User: The target is the transposase InsH N-terminal domain-containing protein from Archaeoglobales.

Target sequence: MQIPLAVDPNDYRWQLLKEILKIFEMRKTKKIIAKFTSPIKTAINCLKVVITSMFFSTRISHVVDELERRSELREFLGVEEVPKTACIFSFLSRFNLNSFTAMILRILNSVTRRRQRNTRLIVDCILVLTSTGSGNL

Starting minibinder: MWLAFIIALFARLDDDDDDDDETLAILIIHFAIAWAKYDDDGDDGDGDDDNRRRFRLAFQILIRIIRKRLKKKKEEE

Computed backbone of the complex, before any changes:
Amino acid sequence: MQIPLAVDPNDYRWQLLKEILKIFEMRKTKKIIAKFTSPIKTAINCLKVVITSMFFSTRISHVVDELERRSELREFLGVEEVPKTACIFSFLSRFNLNSFTAMILRILNSVTRRRQRNTRLIVDCILVLTSTGSGNL
Amino acid sequence: MWLAFIIALFARLDDDDDDDDETLAILIIHFAIAWAKYDDDGDDGDGDDDNRRRFRLAFQILIRIIRKRLKKKKEEE
């Protein structure tokens, strides 16, 4: 579980990571983040570190160390200022999983109201949720 | 629980692109918060390995959604 030694812009895996991180450069995404914290650039950098940690299945502290060591990694990920590990965990403590679950549910409800043809999909989603919840039906 | 939410969102995400980007961002933040909690806890419990595996599987599903969106954009060009 390590970050590869070389950043390869032509590698499909690195391209996917870049596309994931681009979502956080969008204005709509920045508005969402701004609801939870004031220093938006720091928050985006913290999220980029955590996302990179998830993507390579490694420790957040390892990603911080690699970003501090490797200017090519910072440039590729668009992380100009590397947040300290303590800062990343402090930032993430401001978020609550239940709040984001509620946002996801509101988005699903909004999509349902827009699309009458999605009735079958809504039923299918409920069935999947109830099956993975095991025994609720 | 996470897999159920990902599957539900995948089944709901279709050709309505405005909500898709916002939904993906919220979902990725949700994964990031959960991942950081697992990383902060370390490797102290055996049950945490099963949750990390489920989390990685759910994240791979999210990666497939992003890959499909990239493929659609290329076809439109």

All structures and binding effects here are predictions from computer-built interfaces, not measurements.

The binder's I28 rests against target F24 and I51. What does I to T at position 28 do?

Reply: Predicted affinity rises, and this becomes the parent sequence. T28 keeps target F24 and trades I51 for I23. The binder shifts, bringing its first helix against target L121, C125 and V128, so the smaller side chain may permit better seating overall.

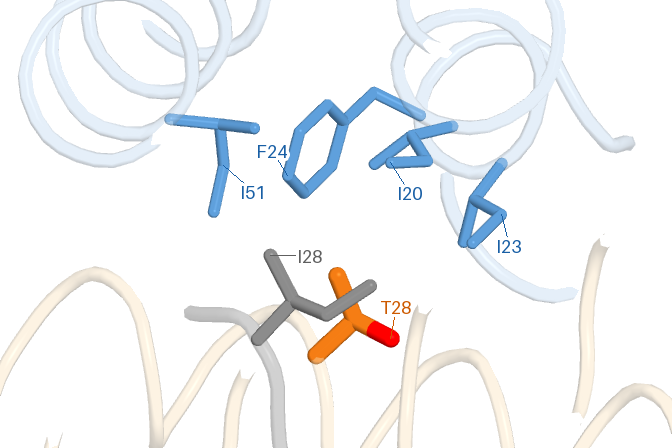
I to T at position 28 near target I23, F24 and I51, with the old side chain gray, the new one orange and target residues blue. These views use one predicted model apiece and draw its polar contacts as dashes; the text follows the consensus of the predictions, so the two can differ.

User: What about R to A at position 12 with I to M at 29? R12 touches target N118 and L121, near the like-charged R120; I29 sits among target F24, T29, I32, L47 and F95.

Reply: The modelled interface deteriorates. A12 has no lasting contact, while M29 exchanges target L47 and F95 for I33 and F100. The binder moves and its F5 loses target C125, V128 and L129. Either substitution could be responsible.

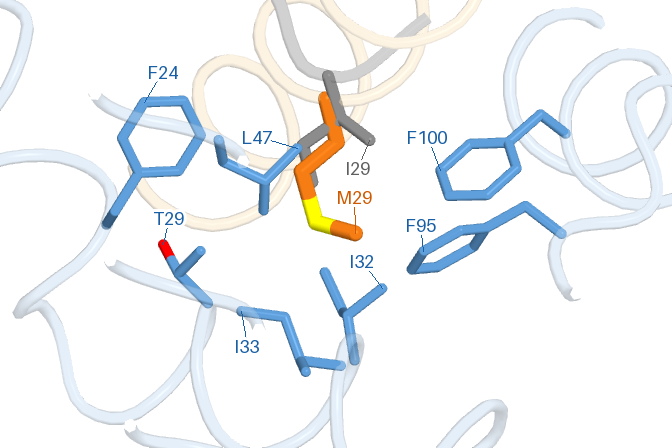
I to M at position 29, with target F24, I32, L47 and F100.

User: And W to I at position 2 with F to L at 5? W2 lies on target L97, F100 and L129, and F5 on F100, I104, C125, V128 and L129.

Reply: Predicted affinity falls. In a shifted pose, I2 loses hold and L5 reaches only target I104. The smaller side chains probably cannot cover this broad hydrophobic patch.

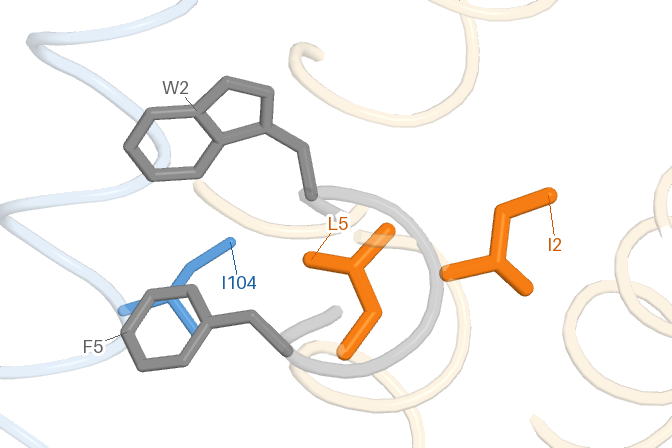
W to I at position 2 and F to L at 5, with target I104.

User: Take F to D at position 5, K to A at 37, D to E at 43 and K to A at 73. F5 covers that patch, K37 grazes target F95, D43 grazes target R59, and K73 pairs with target E19.

Reply: This design's modelled interface deteriorates. The binder shifts, D5 only brushes target C125, and the other new residues make no stable contact. A charge facing hydrophobic surface is plausibly costly, though the lost salt bridge may also matter.

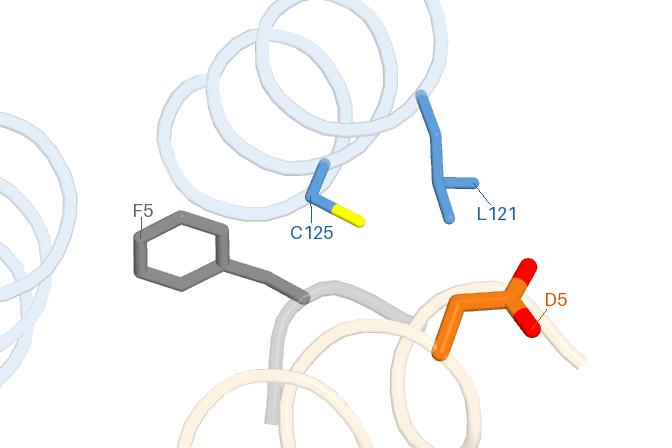
F to D at position 5, with target L121 and C125.

User: How about R to Q at position 12, L to V at 27, A to D at 32 and F to L at 55? On the target, R12 touches N118 and L121, L27 skims I104, A32 meets V50 and I51, and F55 meets M54.

Reply: Predicted affinity falls sharply, and no reliable binding arrangement emerges. Burying D32 against hydrophobic residues is a likely cause, but its effect is not isolated.

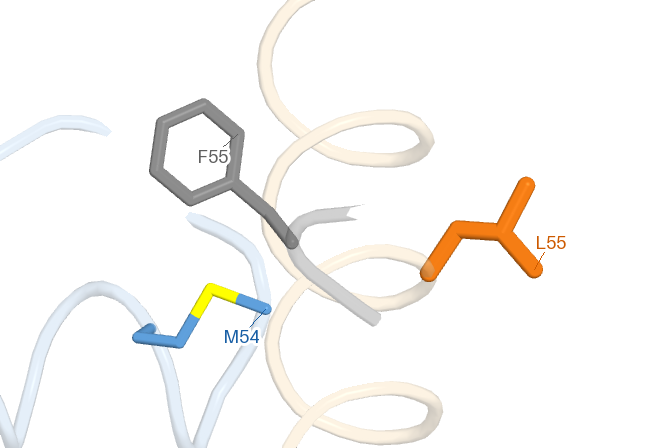
F to L at position 55 beside target M54, overlaid on the parent's pose.

User: What does I to M at position 29 do alone, where isoleucine contacts target F24, T29, I32, L47 and F95?

Reply: The modelled interface deteriorates greatly, leaving the binder's placement uncertain. This pocket may prefer a compact, branched side chain to a long, flexible one.

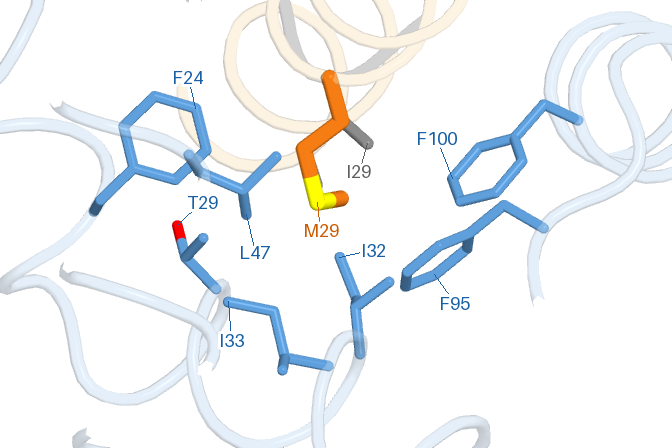
I to M at position 29, with target F24, T29, L47 and F95.

User: Consider I to L at position 33 and D to E at 39. I33 touches target F95; D39 lies against target R59 and I60, forming a salt bridge with R59.

Reply: Predicted affinity holds about steady, so the parent sequence stays. L33 adds target L92 and F100, and E39 adds a hydrogen bond to the target's I60 backbone. Losses elsewhere, including binder F5 against target V128, may offset these gains.

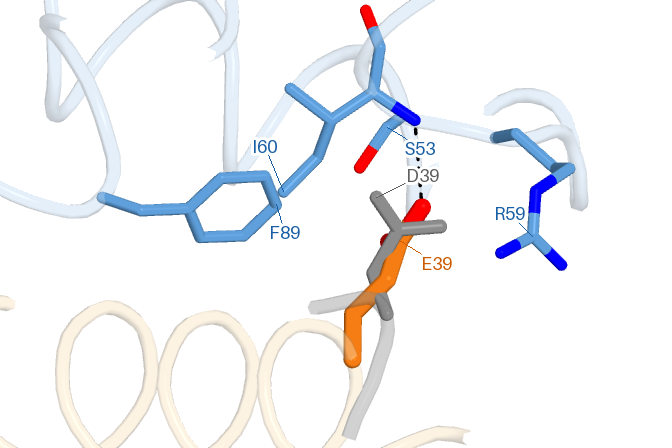
D to E at position 39, with target R59 and I60.

User: And D to E at position 15, F to L at 31 and I to V at 33? D15 has no regular partner, F31 touches target I51 and M54, and I33 touches target F95.

Reply: The modelled interface improves, and all three carry forward. E15 remains free, L31 keeps only target M54, and V33 keeps target F95. Binder D16 now pairs with target R114, and binder I29 reaches target F100. Trimming the central helix may let it settle better, though no single substitution can be credited.

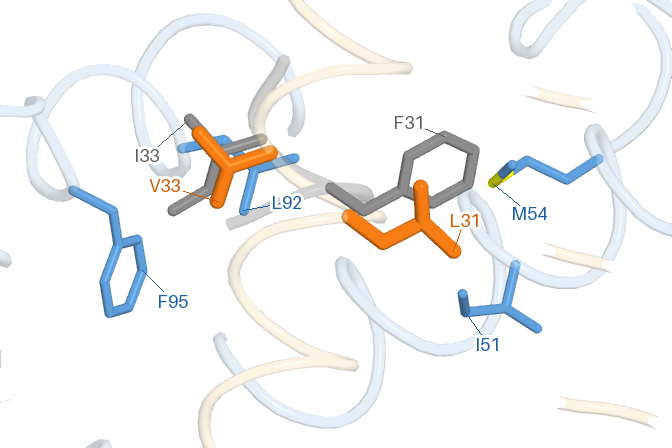
F to L at position 31 and I to V at 33, with target I51, M54 and F95.

User: What about E to F at position 15, I to K at 26, L to V at 27 and R to K at 67? E15 is free; on the target, I26 contacts I32, M103 and I107, L27 contacts I107, and R67 contacts Y12.

Reply: There is a large fall in predicted affinity. F15 finds target V111 and K67 adds target L16, but K26 loses target I107 and V27 hardly reaches it. The pose shifts, breaking salt bridges to target R114. Lysine in a hydrophobic site is one plausible cause.

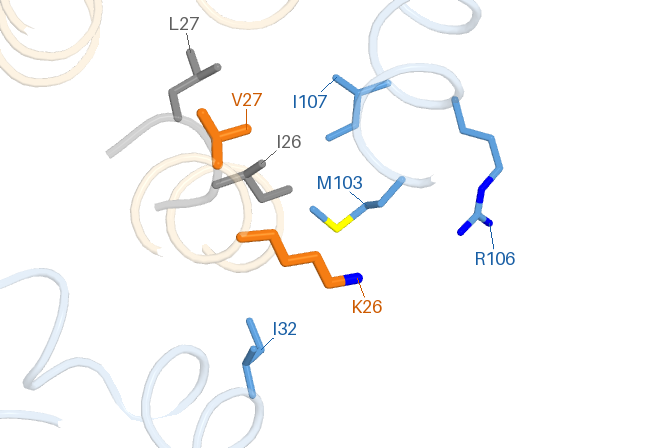
I to K at position 26 and L to V at 27, with target I32, M103 and I107.

User: I66 lies along target L16, E19, I20 and I23. How does I to M at position 66 fare?

Reply: The modelled interface is essentially unchanged, and isoleucine stays. M66 keeps all but target L16, suggesting that this surface accepts either hydrophobic shape.

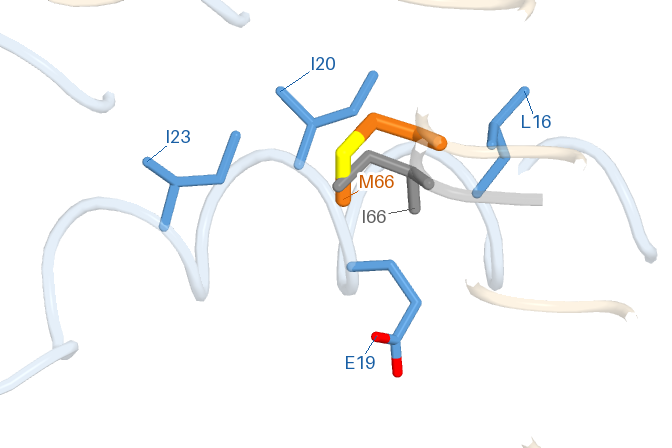
I to M at position 66, with target L16, E19, I20 and I23.

User: Take D to E at position 16, H to A at 30, D to E at 39 and R to A at 52. D16 pairs with target R114, H30 touches target F100, D39 touches target R59 and I60, and R52 has no steady partner.

Reply: Predicted affinity rises, making this the parent sequence. E16 only grazes target R114, A30 keeps target F100, and A52 stays free. E39 hydrogen-bonds to the target's I60 backbone, and binder K37 to that of F95. Alanine may make room near target F100, which binder V33 and K37 now reach. E39 appeared earlier without a net gain, so it may not explain this one.

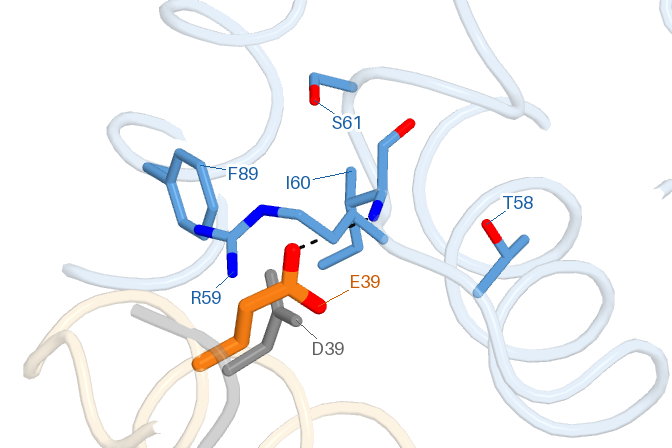
D to E at position 39, with target R59, I60 and F89.

User: W35 rests on target V50 and M54. What follows from W to Y at position 35?

Reply: Predicted affinity stays about level, and tryptophan is retained. Y35 touches the same residues, so either aromatic ring seems sufficient.

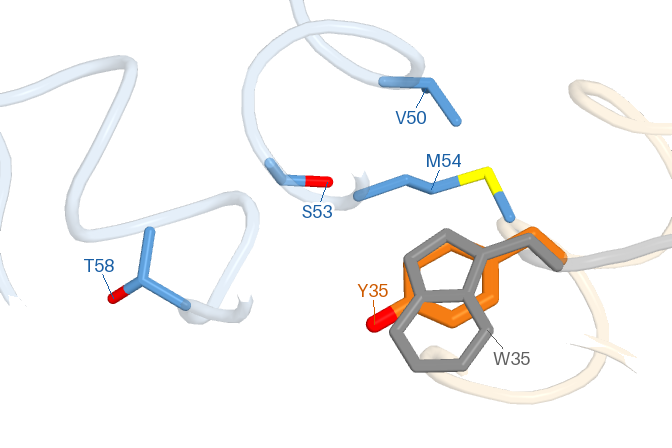
W to Y at position 35, with target V50 and M54.

User: And R to E at position 67 with L to I at 70? R67 touches target Y12 and L16, and L70 touches target L16 and E19.

Reply: The modelled interface improves, and both enter the parent sequence. E67 hydrogen-bonds to target Y12, while I70 keeps target E19. That bond may help, as may new contacts between the binder's first helix and target L121 and D124.

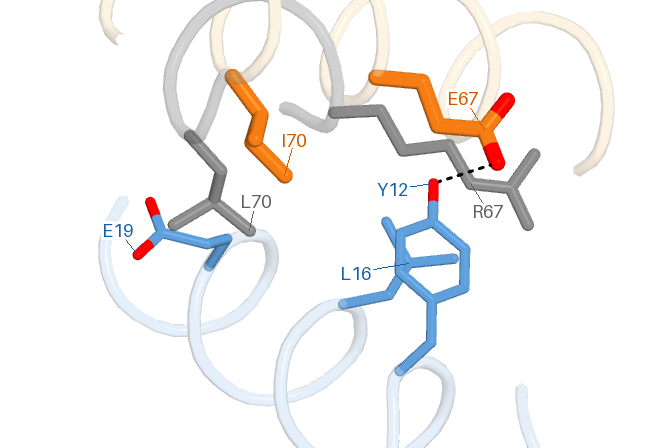
R to E at position 67 and L to I at 70, with target Y12, L16 and E19.

User: Consider T to D at position 23, K to R at 37 and F to L at 55. On the target, T23 touches I107, K37 bonds to the F95 backbone, and F55 touches M54.

Reply: Predicted affinity falls. D23 pairs with target R114 and R37 adds a bond to the target's S93 backbone, but L55 scarcely reaches target M54. Binder L9 also leaves target L121 and D124. The lost packing may outweigh the polar gains.

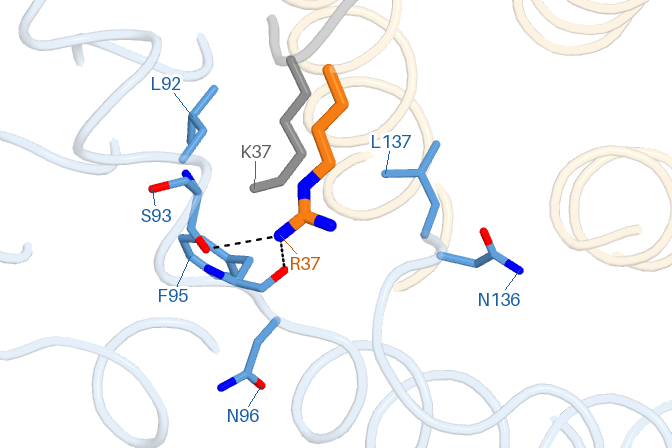
K to R at position 37, with target S93 and F95.

User: In this parent, I29 contacts target F24, T29 and L47. How does I to M at position 29 fare here?

Reply: The modelled interface deteriorates. M29 adds target I32, I33, F95 and F100, yet binder L9 loses target L121 and D124. Touching more residues need not mean fitting better, and methionine may crowd the pocket.

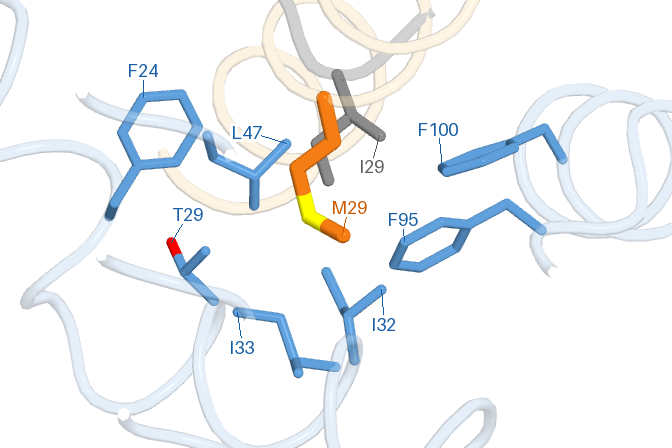
I to M at position 29, with target F24, I32, I33, L47, F95 and F100.

User: What about F to L at position 5 with A to T at 34? F5 contacts target F100, V128 and S131; A34 has no stable contact.

Reply: Predicted affinity falls with this pair. L5 moves to target I104 and C125, while T34 stays free. Every design replacing F5 has suffered, suggesting that the ring matters, although each carried other substitutions.

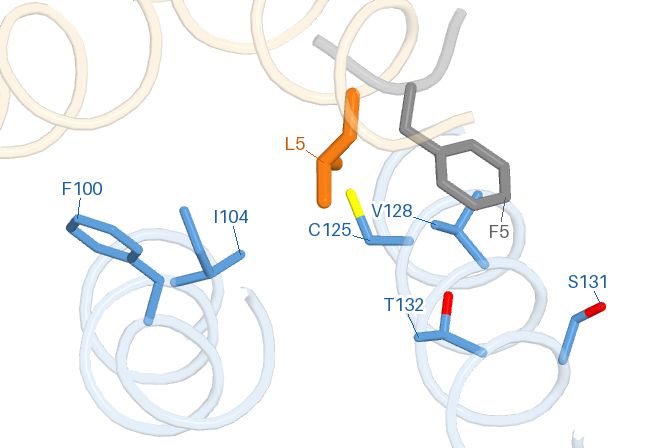
F to L at position 5, with target F100, I104, V128 and S131.

User: And T to D at position 23 by itself, where threonine rests on target I107?

Reply: The modelled interface deteriorates. D23 hydrogen-bonds to target S110 and pairs with target R114, but leaves I107, and binder L9 loses target L121 and D124. Threonine's methyl group probably suits this hydrophobic edge better than a carboxylate.

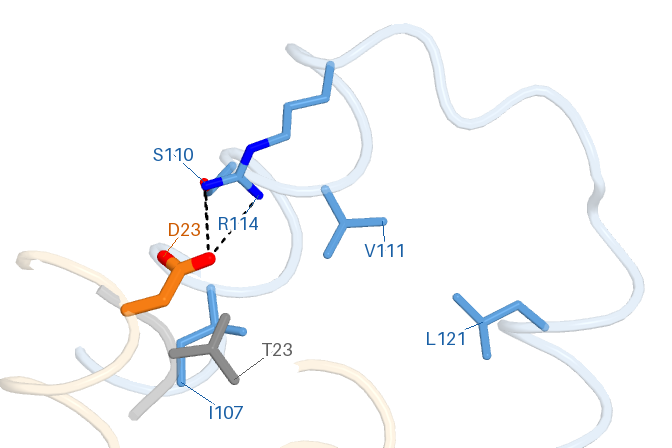
T to D at position 23, with target I107, S110 and R114.

User: How about T to D at position 23, K to R at 37 and K to A at 74? T23 touches target I107, K37 bonds to the target's F95 backbone, and K74 is free.

Reply: Predicted affinity falls. D23 stays on target I107, R37 bonds to the target's S93 and F95 backbones, and A74 remains free. Binder L9 again loses target L121 and D124. Aspartate is the likeliest cause, since it is also unfavorable alone.

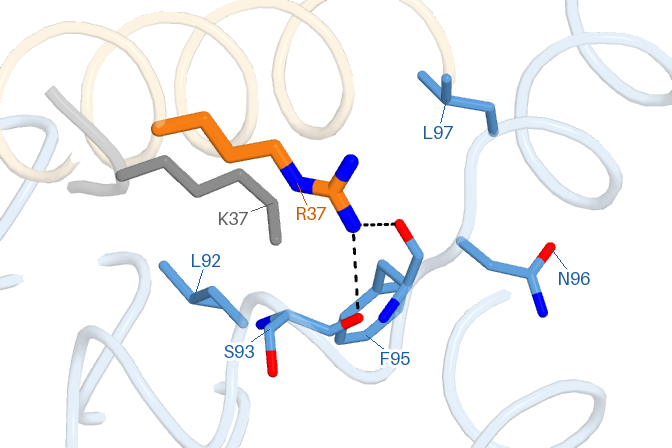
K to R at position 37, with target S93 and F95.

User: Which design is best overall, and what does this target want?

Reply: The best is the parent sequence that gained E67 and I70. Its interface is confidently modelled, and its predicted affinity is far above the starting design's.

Best sequence: MWLAFIIALFARLDEEDDDDDETLAILTIALAVAWAKYEDDGDDGDGDDDNARRFRLAFQILIRIIEKRIKKKKEEE

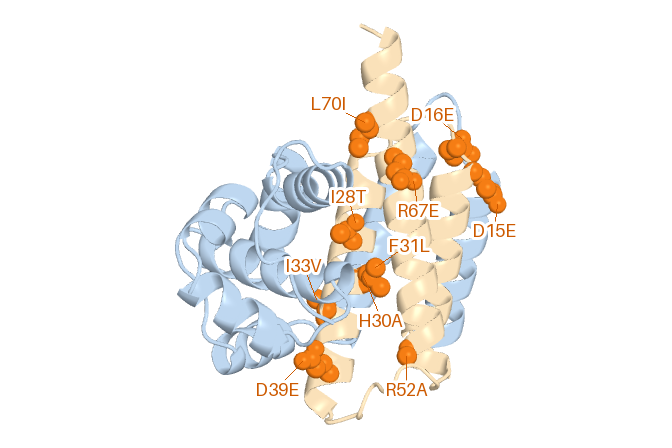
The final complex, with the target pale blue, the binder pale orange and side chains that differ from the start as orange spheres.

The predictions favor a central binder helix with compact, uncharged side chains: T23 and I26 against target I107, T28 and I29 against target F24, A32 against target V50 and I51, and V33 against target F95. On the flanks they favor aromatics: binder W2 and F5 near target F100, and F55 and either W or Y at 35 on target M54. Position 66 accepts I or M along target I20 and I23.

Polar contacts belong around the rim, where the best model has binder E67 bonding to target Y12, K37 and E39 bonding to the target's F95 and I60 backbones, and acidic residues pairing with target R106, R114 and R120. These come from combined substitutions or unchanged residues, so their individual value is uncertain.

The predictions most clearly disfavor methionine at binder position 29 and aspartate at 23. With less certainty, they argue against shrinking the aromatics at 2, 5 and 55, or placing charges at 5, 26 and 32.